Mutating a minibinder against an RsmD-family RNA methyltransferase

The target, an RsmD-family RNA methyltransferase or possibly one domain of it: MIRIISGKHRGRKIQAPKNLPVRPTTDRAKESLFNILNNHFYFDEVTALDLCSGTGNISYELASRGCPDIIAIDDNQACIKFIQETAEKLEMDTLHAFRAEIFQFVEKDSKTYDLIFADPPFDFDQYEKLVEKIFEKNLLSEEGFLVVEHQSMQDLSSFPHFSNVRAYGNVSFSFFEHEKEAGDE

The starting design, a 66-residue minibinder: MKKMRKKFIEAHLYYYKNIAEPKNSEIKEFIEKLPAPGYDSIKKAIDELSDEDLEKLYELVKKELQ

In silico complex, binder last:
């Protein structure tokens, strides 16, 4: 059960089919993530990418908060179909979902995003490659954030562009951003 | 309304031009005639459409999703 926390669709509950892969992100973890993001963005000015979107939990929250341009990517066609149907039903005209493998998408994309969220499956072992490719392709705007959801036992803090991490039980969000222009660190 | 339909078409045509080929031949012909693969070329082509052609393209793209 996905619950929209804030914005136009606040309080809306979305029931994904049981046979779809569902990554557990608690309402508490999602609320905390968006409180952090809200300190850095006006969502109605954000272009966003949701990599490994699953059934769309993050994407729907972004849409509800007024994000004008959201791309959701997942390799699972049934997940993408569900997102497309849900977006149509809720009139989330700014949310666009496509089936693609995440590295193929990142390699071919030339759009720039203010927020990139990535939630690869737990057996994913290419976190550093993903971070490096996103920055190499200049997909992230100068003031943007890449947020990677991962198991808390994983430590991404040695990766290039790492900024911060926030842990919520067994899952963590690691934040990556462009280096500041200020002189010495 | 019209601005949101243009953004919808833009996102999907970019995907079809660069990521995965569409099944619909009219969409395929439209993207094959674009002078460049980027968002600027797509946006310009969409902006040059009449309101009638924009609506037709929007419905074709919606149908492609189904």
């Amino acid at each position: 059960m996905i619950r929209i926390i804030s914005g136009k669709h606040r309080g809306r509950k979305i029931q994904a089919p049981k046979n779809l892969p569902v990554r557990p992100t608690t309402d508490r973890a999602k609320e905390s993530l968006f409180n952090i993001l809200n300190n850095h963005f006006y969502f109605d000015e954000v272009t966003a990418l949701d990599l490994c979107s699953g059934t769309g939990n993050i994407s729907y929250e972004l849409a509800s908060r007024g994000c004008p341009d959201i791309i959701a990517i997942d390799d699972n066609q049934a997940c993408i179909k569900f997102i497309q149907e849900t977006a149509e039903k809720l009139e989330m005209d700014t949310l666009h979902a496509f089936r693609a493998e995440i590295f193929q998408f990142v390699e071919k994309d030339s759009k720039t995003y203010d927020l990139i969220f990535a939630d690869p499956p737990f057996d994913f072992d290419q976190y550093e490659k993903l971070v490096e490719k996103i920055f190499e392709k200049n997909l992230l705007s100068e003031e943007g954030f890449l947020v990677v959801e991962h198991q808390s036992m994983q430590d991404l803090s040695s990766f290039p562009h790492f900024s911060n991490v926030r842990a919520y039980g067994n899952v963590s969000f690691s934040f990556f951003e462009h280096e500041k222009e200020a002189g010495d660190e | 309304m019209k601005k949101m339909r243009k953004k919808f078409i833009e996102a999907h045509l970019y995907y079809y031009k660069n990521i995965a080929e569409p099944k619909n031949s009219e969409i395929k012909e439209f993207i094959e005639k674009l002078p460049a693969p980027g968002y600027d070329s797509i946006k310009k082509a969409i902006d040059e459409l009449s309101d009638e052609d924009l609506e037709k393209l929007y419905e074709l793209v919606k149908k492609e999703l189904q």

The site lay across target strands bearing D69, H96, F98 and R99, a helix bearing F105 and K108, and nearby loops. The binder met it mainly with its first helix, from M4 to I19, while Y39 in its third helix reached target K111. All structures and outcomes here were computed rather than measured. Each round mutated the best design so far, called the baseline, and was compared with it.

Round 1 made Y14→H/I19→F/Y39→A. Y14 had hydrogen-bonded to target S110 and to the backbone of K108 and S110, I19 had rested against target F105 and K108, and Y39 had lain against target K111. The calculation disfavored the variant, and the baseline stood. No reliable bound position emerged, so the cause is uncertain, though alanine would give up most of the surface that Y39 offered.

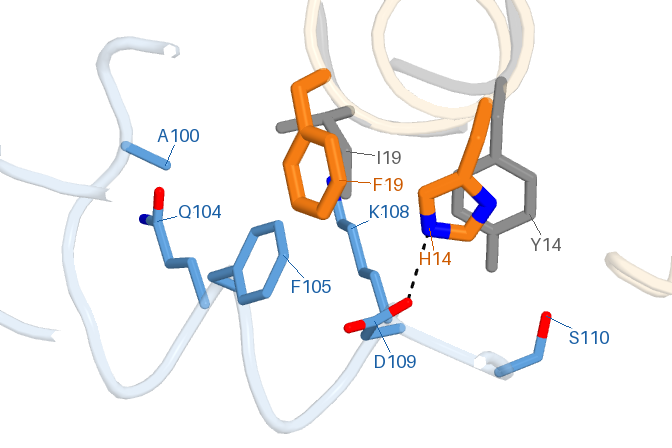
I19→F and Y14→H near target F105, K108 and S110, with old side chains in gray, new ones in orange and target residues in blue. In every panel, a dashed line is a polar contact in that particular model; the text counts only contacts that most of the models share.

Round 2 tried M4→F/K7→D/I19→L. M4 had touched target D93, K7 had formed a salt bridge with target D69, and I19 had met target F105 and K108. This design was predicted to bind worse and was dropped. Its placement was uncertain, but an aspartate facing D69 may have turned attraction into repulsion.

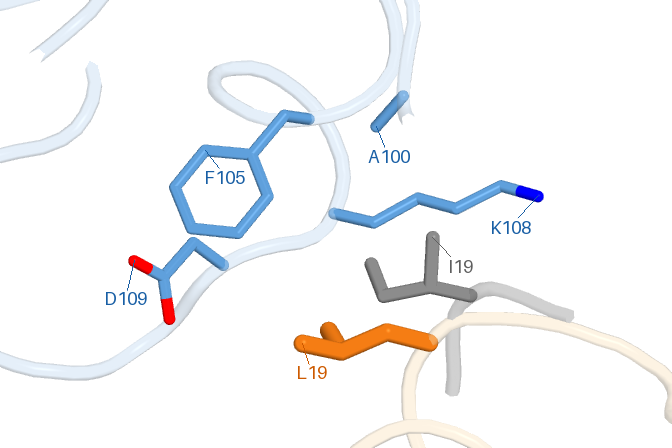
I19→L beside target A100, F105 and K108.

Round 3 introduced K7→L/Y14→H/G38→D. It replaced the lysine paired with target D69, the tyrosine bonded to target K108 and S110, and a loop glycine with no steady contact. The modelled interface improved, and this became the baseline. L7 only grazed target P68 and H96, H14 lay against target D109 and hydrogen-bonded to S110, and D38 brushed S110. Elsewhere, A11 gained contact with target F98, and the backbone of Y39 bonded to target S110. The smaller histidine may have let the binder settle closer, although the three mutations share the credit. The salt bridge was evidently dispensable in this combination.

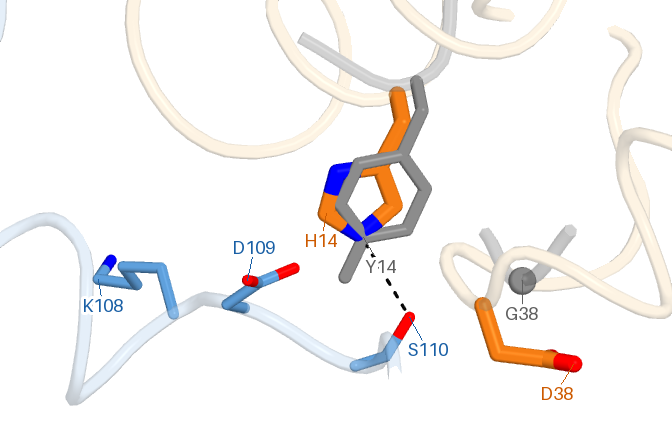
Y14→H and G38→D near target K108, D109 and S110.

Round 4 tested L7→Y/N18→D/I19→Y. L7 had lightly touched target P68 and H96, N18 had skimmed target K108, and I19 had sat against target F105 and K108. Predicted binding was far worse, so the baseline was kept. The binder could not be placed with confidence. Two new aromatic rings may have crowded the face of its first helix.

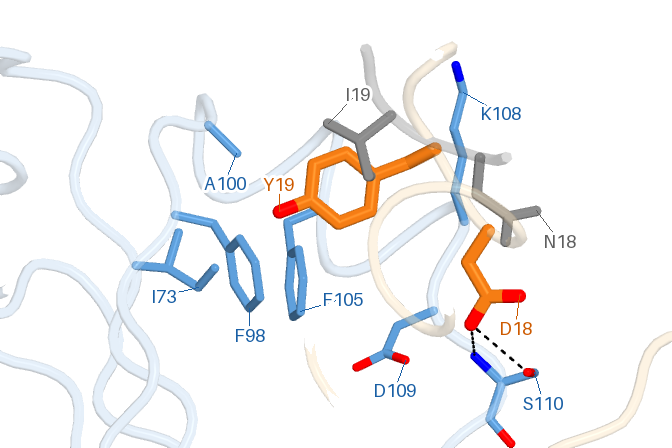
I19→Y and N18→D near target F105, K108 and D109.

Round 5 paired I19→M/L65→H. I19 had contacted target F105 and K108, while L65, in the fourth helix, had only just reached target Q84. The modelled interface deteriorated, and the pair was set aside. M19 kept the same partners, and H65 lay against Q84 and hydrogen-bonded to it, but Y15 lost its packing with target R99. Flexible methionine may have supported the neighboring helical turn less well than branched isoleucine, though the mutations were not separated.

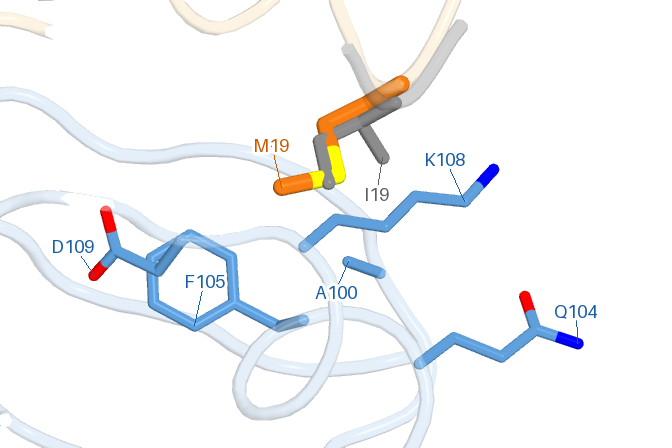
I19→M beside target Q104, F105 and K108.

Round 6 made Y15→F/I19→Y/Y39→E. Y15 had lain against target F98 and R99 and bonded to the R99 backbone. I19 had met target F105 and K108, and Y39 had touched target K111 while its backbone bonded to S110. The calculation strongly disfavored this set, leaving the baseline in place. No dependable complex was obtained. Losing the hydroxyl at 15 and the ring at 39 could each have contributed, as could the added bulk at 19.

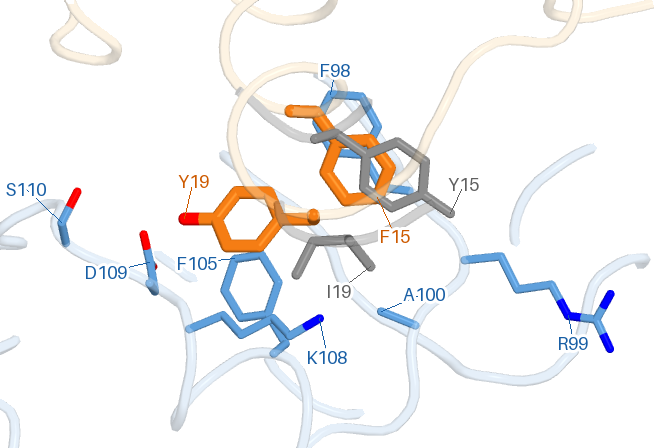
I19→Y and Y15→F near target F98, R99, F105 and K108.

Round 7 combined F8→R/L65→H. F8 had rested on target H96, and L65 had made glancing contact with target Q84. The variant was predicted to bind far better and became the baseline. R8 still lay against H96, while H65 hydrogen-bonded to Q84 and met target F98. L7 gained contact with target D69, and Y39 added a hydrogen bond to target K111. Arginine can lie along a histidine ring, and its charge may suit the nearby target D93. Histidine offers both a polar nitrogen and a flat face, a plausible match for Q84 and F98. Since L65→H had also appeared in round 5, its value could not be judged apart from its companion.

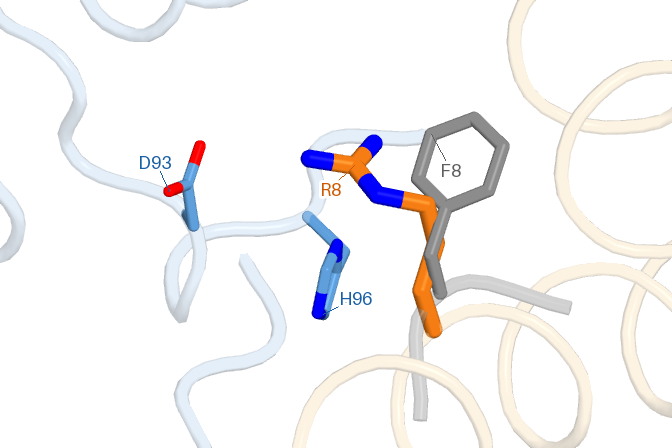
F8→R beside target D93 and H96.

Round 8 tried R8→E/A11→M/D38→E. R8 had lain against target H96, A11 against target H96 and F98, and D38 had brushed target S110. The modelled interface deteriorated sharply, and nothing was carried forward. With no trustworthy placement to inspect, two possible causes are a negative charge near target D93 and a long side chain where only a methyl group had been.

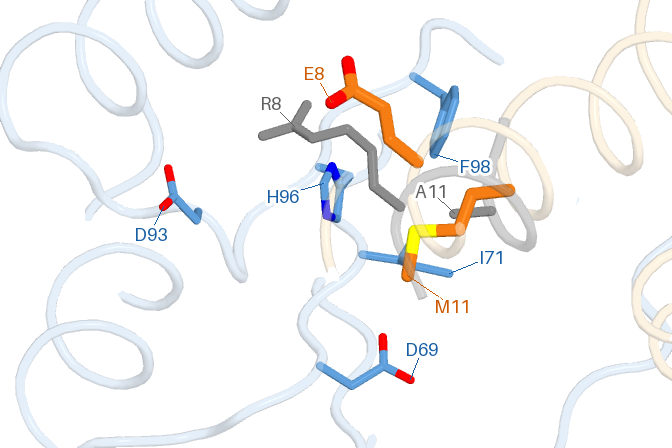
A11→M and R8→E near target D93, H96 and F98.

Round 9 tested A11→V/I19→L/Y39→W. A11 had touched target H96 and F98, I19 now met target Q104 and K108, and Y39 had lain against and bonded to target S110 and K111. This variant was heavily disfavored by the calculation and was discarded. Its position on the target was unresolved. All three mutations preserved broad chemical character, which suggests that exact shape mattered at one or more of these positions.

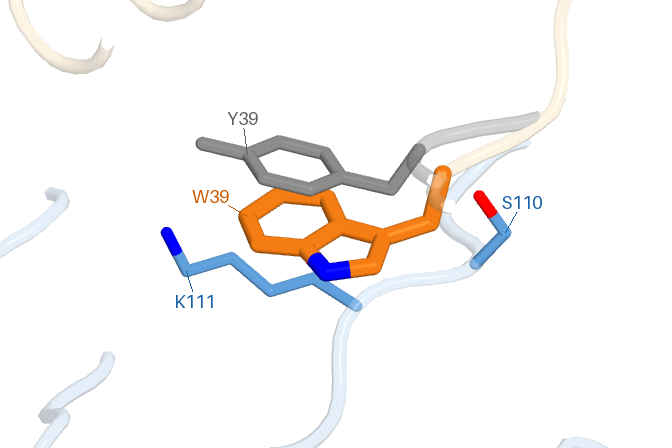
Y39→W near target S110 and K111, with the variant laid onto the earlier design's pose.

Round 10 made R8→Q/Y15→F. R8 had rested on target H96, and Y15 had contacted target F98 and R99, with a hydrogen bond to the R99 backbone. The design was predicted to bind far worse, and the baseline held. Q8 only grazed target D93 and H96, while F15 touched target F98 and F105 but no longer R99. Three other residues also lost contacts: L7 with target D69, H14 with target D109, and the Y39 backbone with target S110. Phenylalanine lacks tyrosine's hydroxyl, and glutamine is shorter than arginine and neutral, so either change may have let the binder shift.

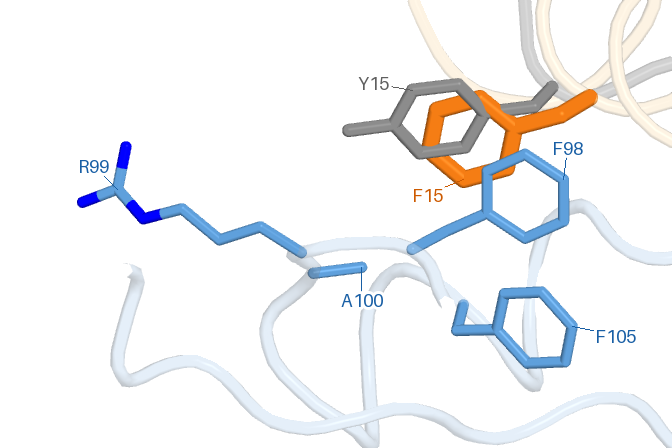
Y15→F beside target F98, R99 and F105.

Round 11 introduced N18→R/H65→N. N18 had skimmed target K108, and H65 had bonded to target Q84 and lain against F98. The calculation went strongly against the pair, so neither was kept. The bound arrangement was uncertain. Asparagine can hydrogen-bond but has no ring to offer F98, and arginine may have been repelled by K108.

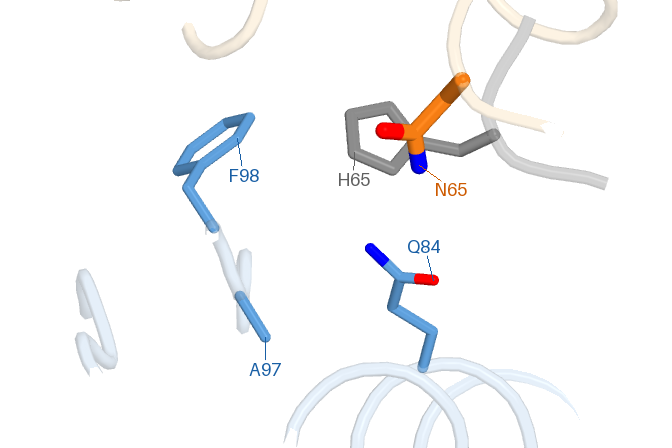
H65→N near target Q84, A97 and F98.

Round 12 tried A11→F/H12→F/Y15→D. All three old residues had touched target F98, with A11 also meeting target H96 and Y15 bonding to the target R99 backbone. The modelled interface became much poorer, and the baseline remained. No convincing complex formed. A ring at 11 probably demanded too much room, while aspartate at 15 would offer neither the reach nor the aromatic surface of tyrosine.

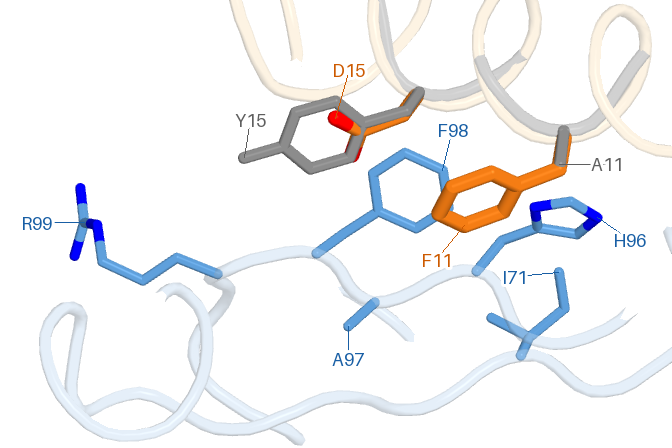
A11→F and Y15→D near target H96, F98 and R99, with the variant laid onto the earlier design's pose.

Round 13 tested H12→F/N18→E/H65→Q. H12 and H65 had both contacted target F98, H65 had also bonded to target Q84, and N18 had lightly touched target K108. Predicted binding fell steeply, and the variant was dropped. It had no reliable placement. Like asparagine, glutamine at 65 gave up the ring, which may have mattered, although two other positions changed with it.

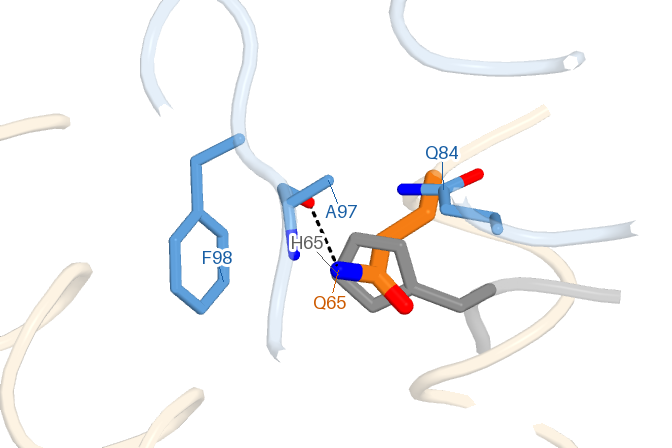
H65→Q near target Q84, A97 and F98.

Round 14 made R8→F/N18→E, restoring the original residue opposite target H96 and replacing the asparagine that had brushed target K108. The calculation strongly disfavored it, and the baseline was unchanged. The binder again lacked a well-defined position. The result fits a role for arginine at 8, but glutamate at 18 could also be responsible, since it would sit near target D109 as well as K108.

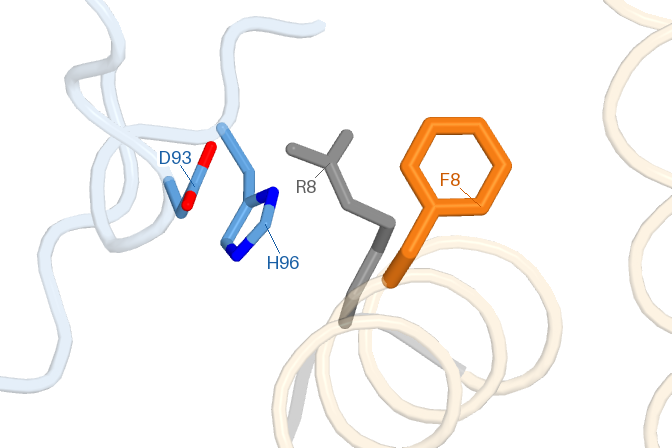
R8→F beside target D93 and H96.

Round 15 combined M4→F/H12→T/Y15→M. M4 had touched target D93, H12 had met target F98, and Y15 had engaged target F98 and R99. The modelled interface deteriorated greatly, so the set was rejected. The new contacts could not be established, but removing two rings beside F98, along with the hydroxyl that could reach R99, plausibly undermined the center of the interface.

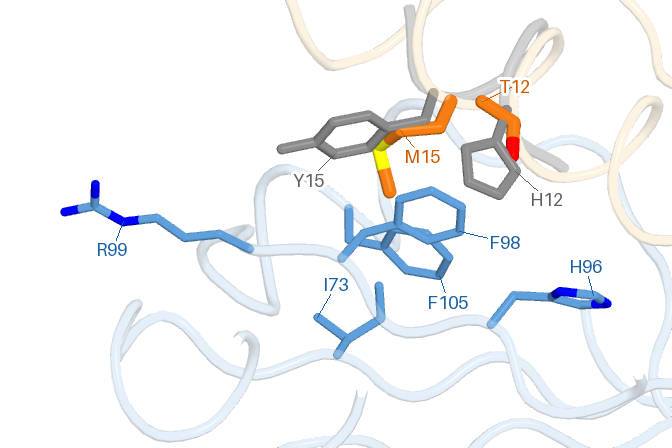
Y15→M and H12→T near target H96, F98 and R99.

Round 16 tried R8→L/A11→K/H14→Q. R8 had lain against target H96, A11 against target H96 and F98, and H14 against target D109. This design was predicted to bind far worse and was not adopted. Its placement was unreliable. Lysine at 11 may have forced a long, charged side chain into a tight space, while leucine removed the charge at 8.

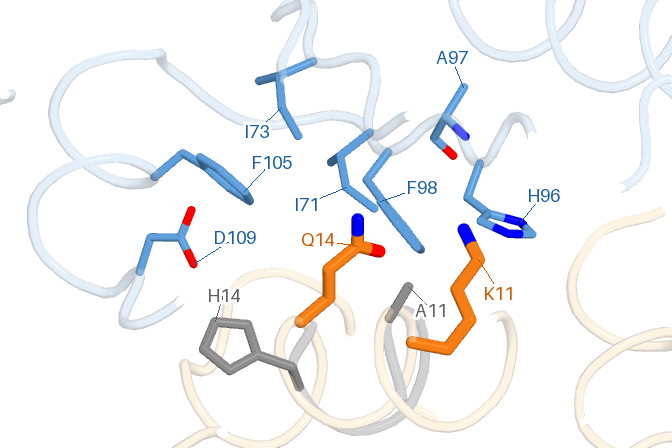
H14→Q and A11→K near target H96, F98 and D109, with the variant laid onto the earlier design's pose.

The best design overall was the baseline from round 7, carrying K7→L/F8→R/Y14→H/G38→D/L65→H. It was predicted to bind far better than the start, and its interface was modelled with confidence.

Its sequence: MKKMRKLRIEAHLHYYKNIAEPKNSEIKEFIEKLPAPDYDSIKKAIDELSDEDLEKLYELVKKEHQ

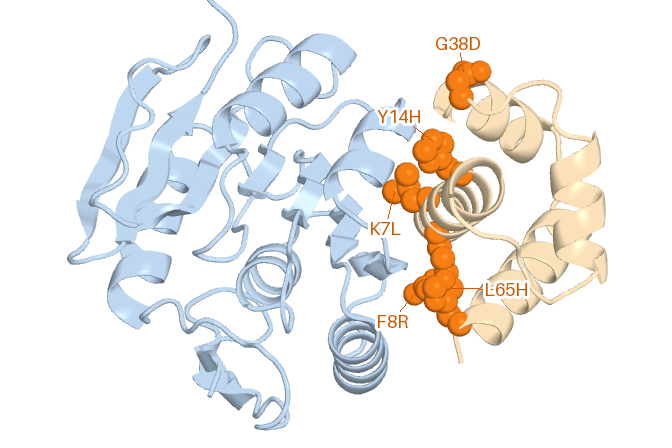
The whole final complex, with the target in pale blue, the binder in pale orange and the side chains that differ from the start as orange spheres.

For this target, the predictions favor a binder that surrounds target F98 with a small residue at 11, histidines at 12 and 65, and tyrosine at 15. Those rings come with useful polar groups: Y15 bonds to the target R99 backbone, and H65 to target Q84. Around that center, the predictions favor arginine at 8 against target H96, isoleucine at 19 against target Q104 and K108, and tyrosine at 39 along target S110 and K111. M4, L7 and H14 complete the interface at target D93, D69 and D109, and no salt bridge to D69 appears necessary.

The changes to avoid, by the same predictions, are enlarging A11, replacing Y15 or I19 even with close relatives, giving up R8 or the rings at 39 and 65, and placing a charge at 18. Because every round changed several residues at once, these preferences are inferences from combinations, and none was shown for a mutation on its own.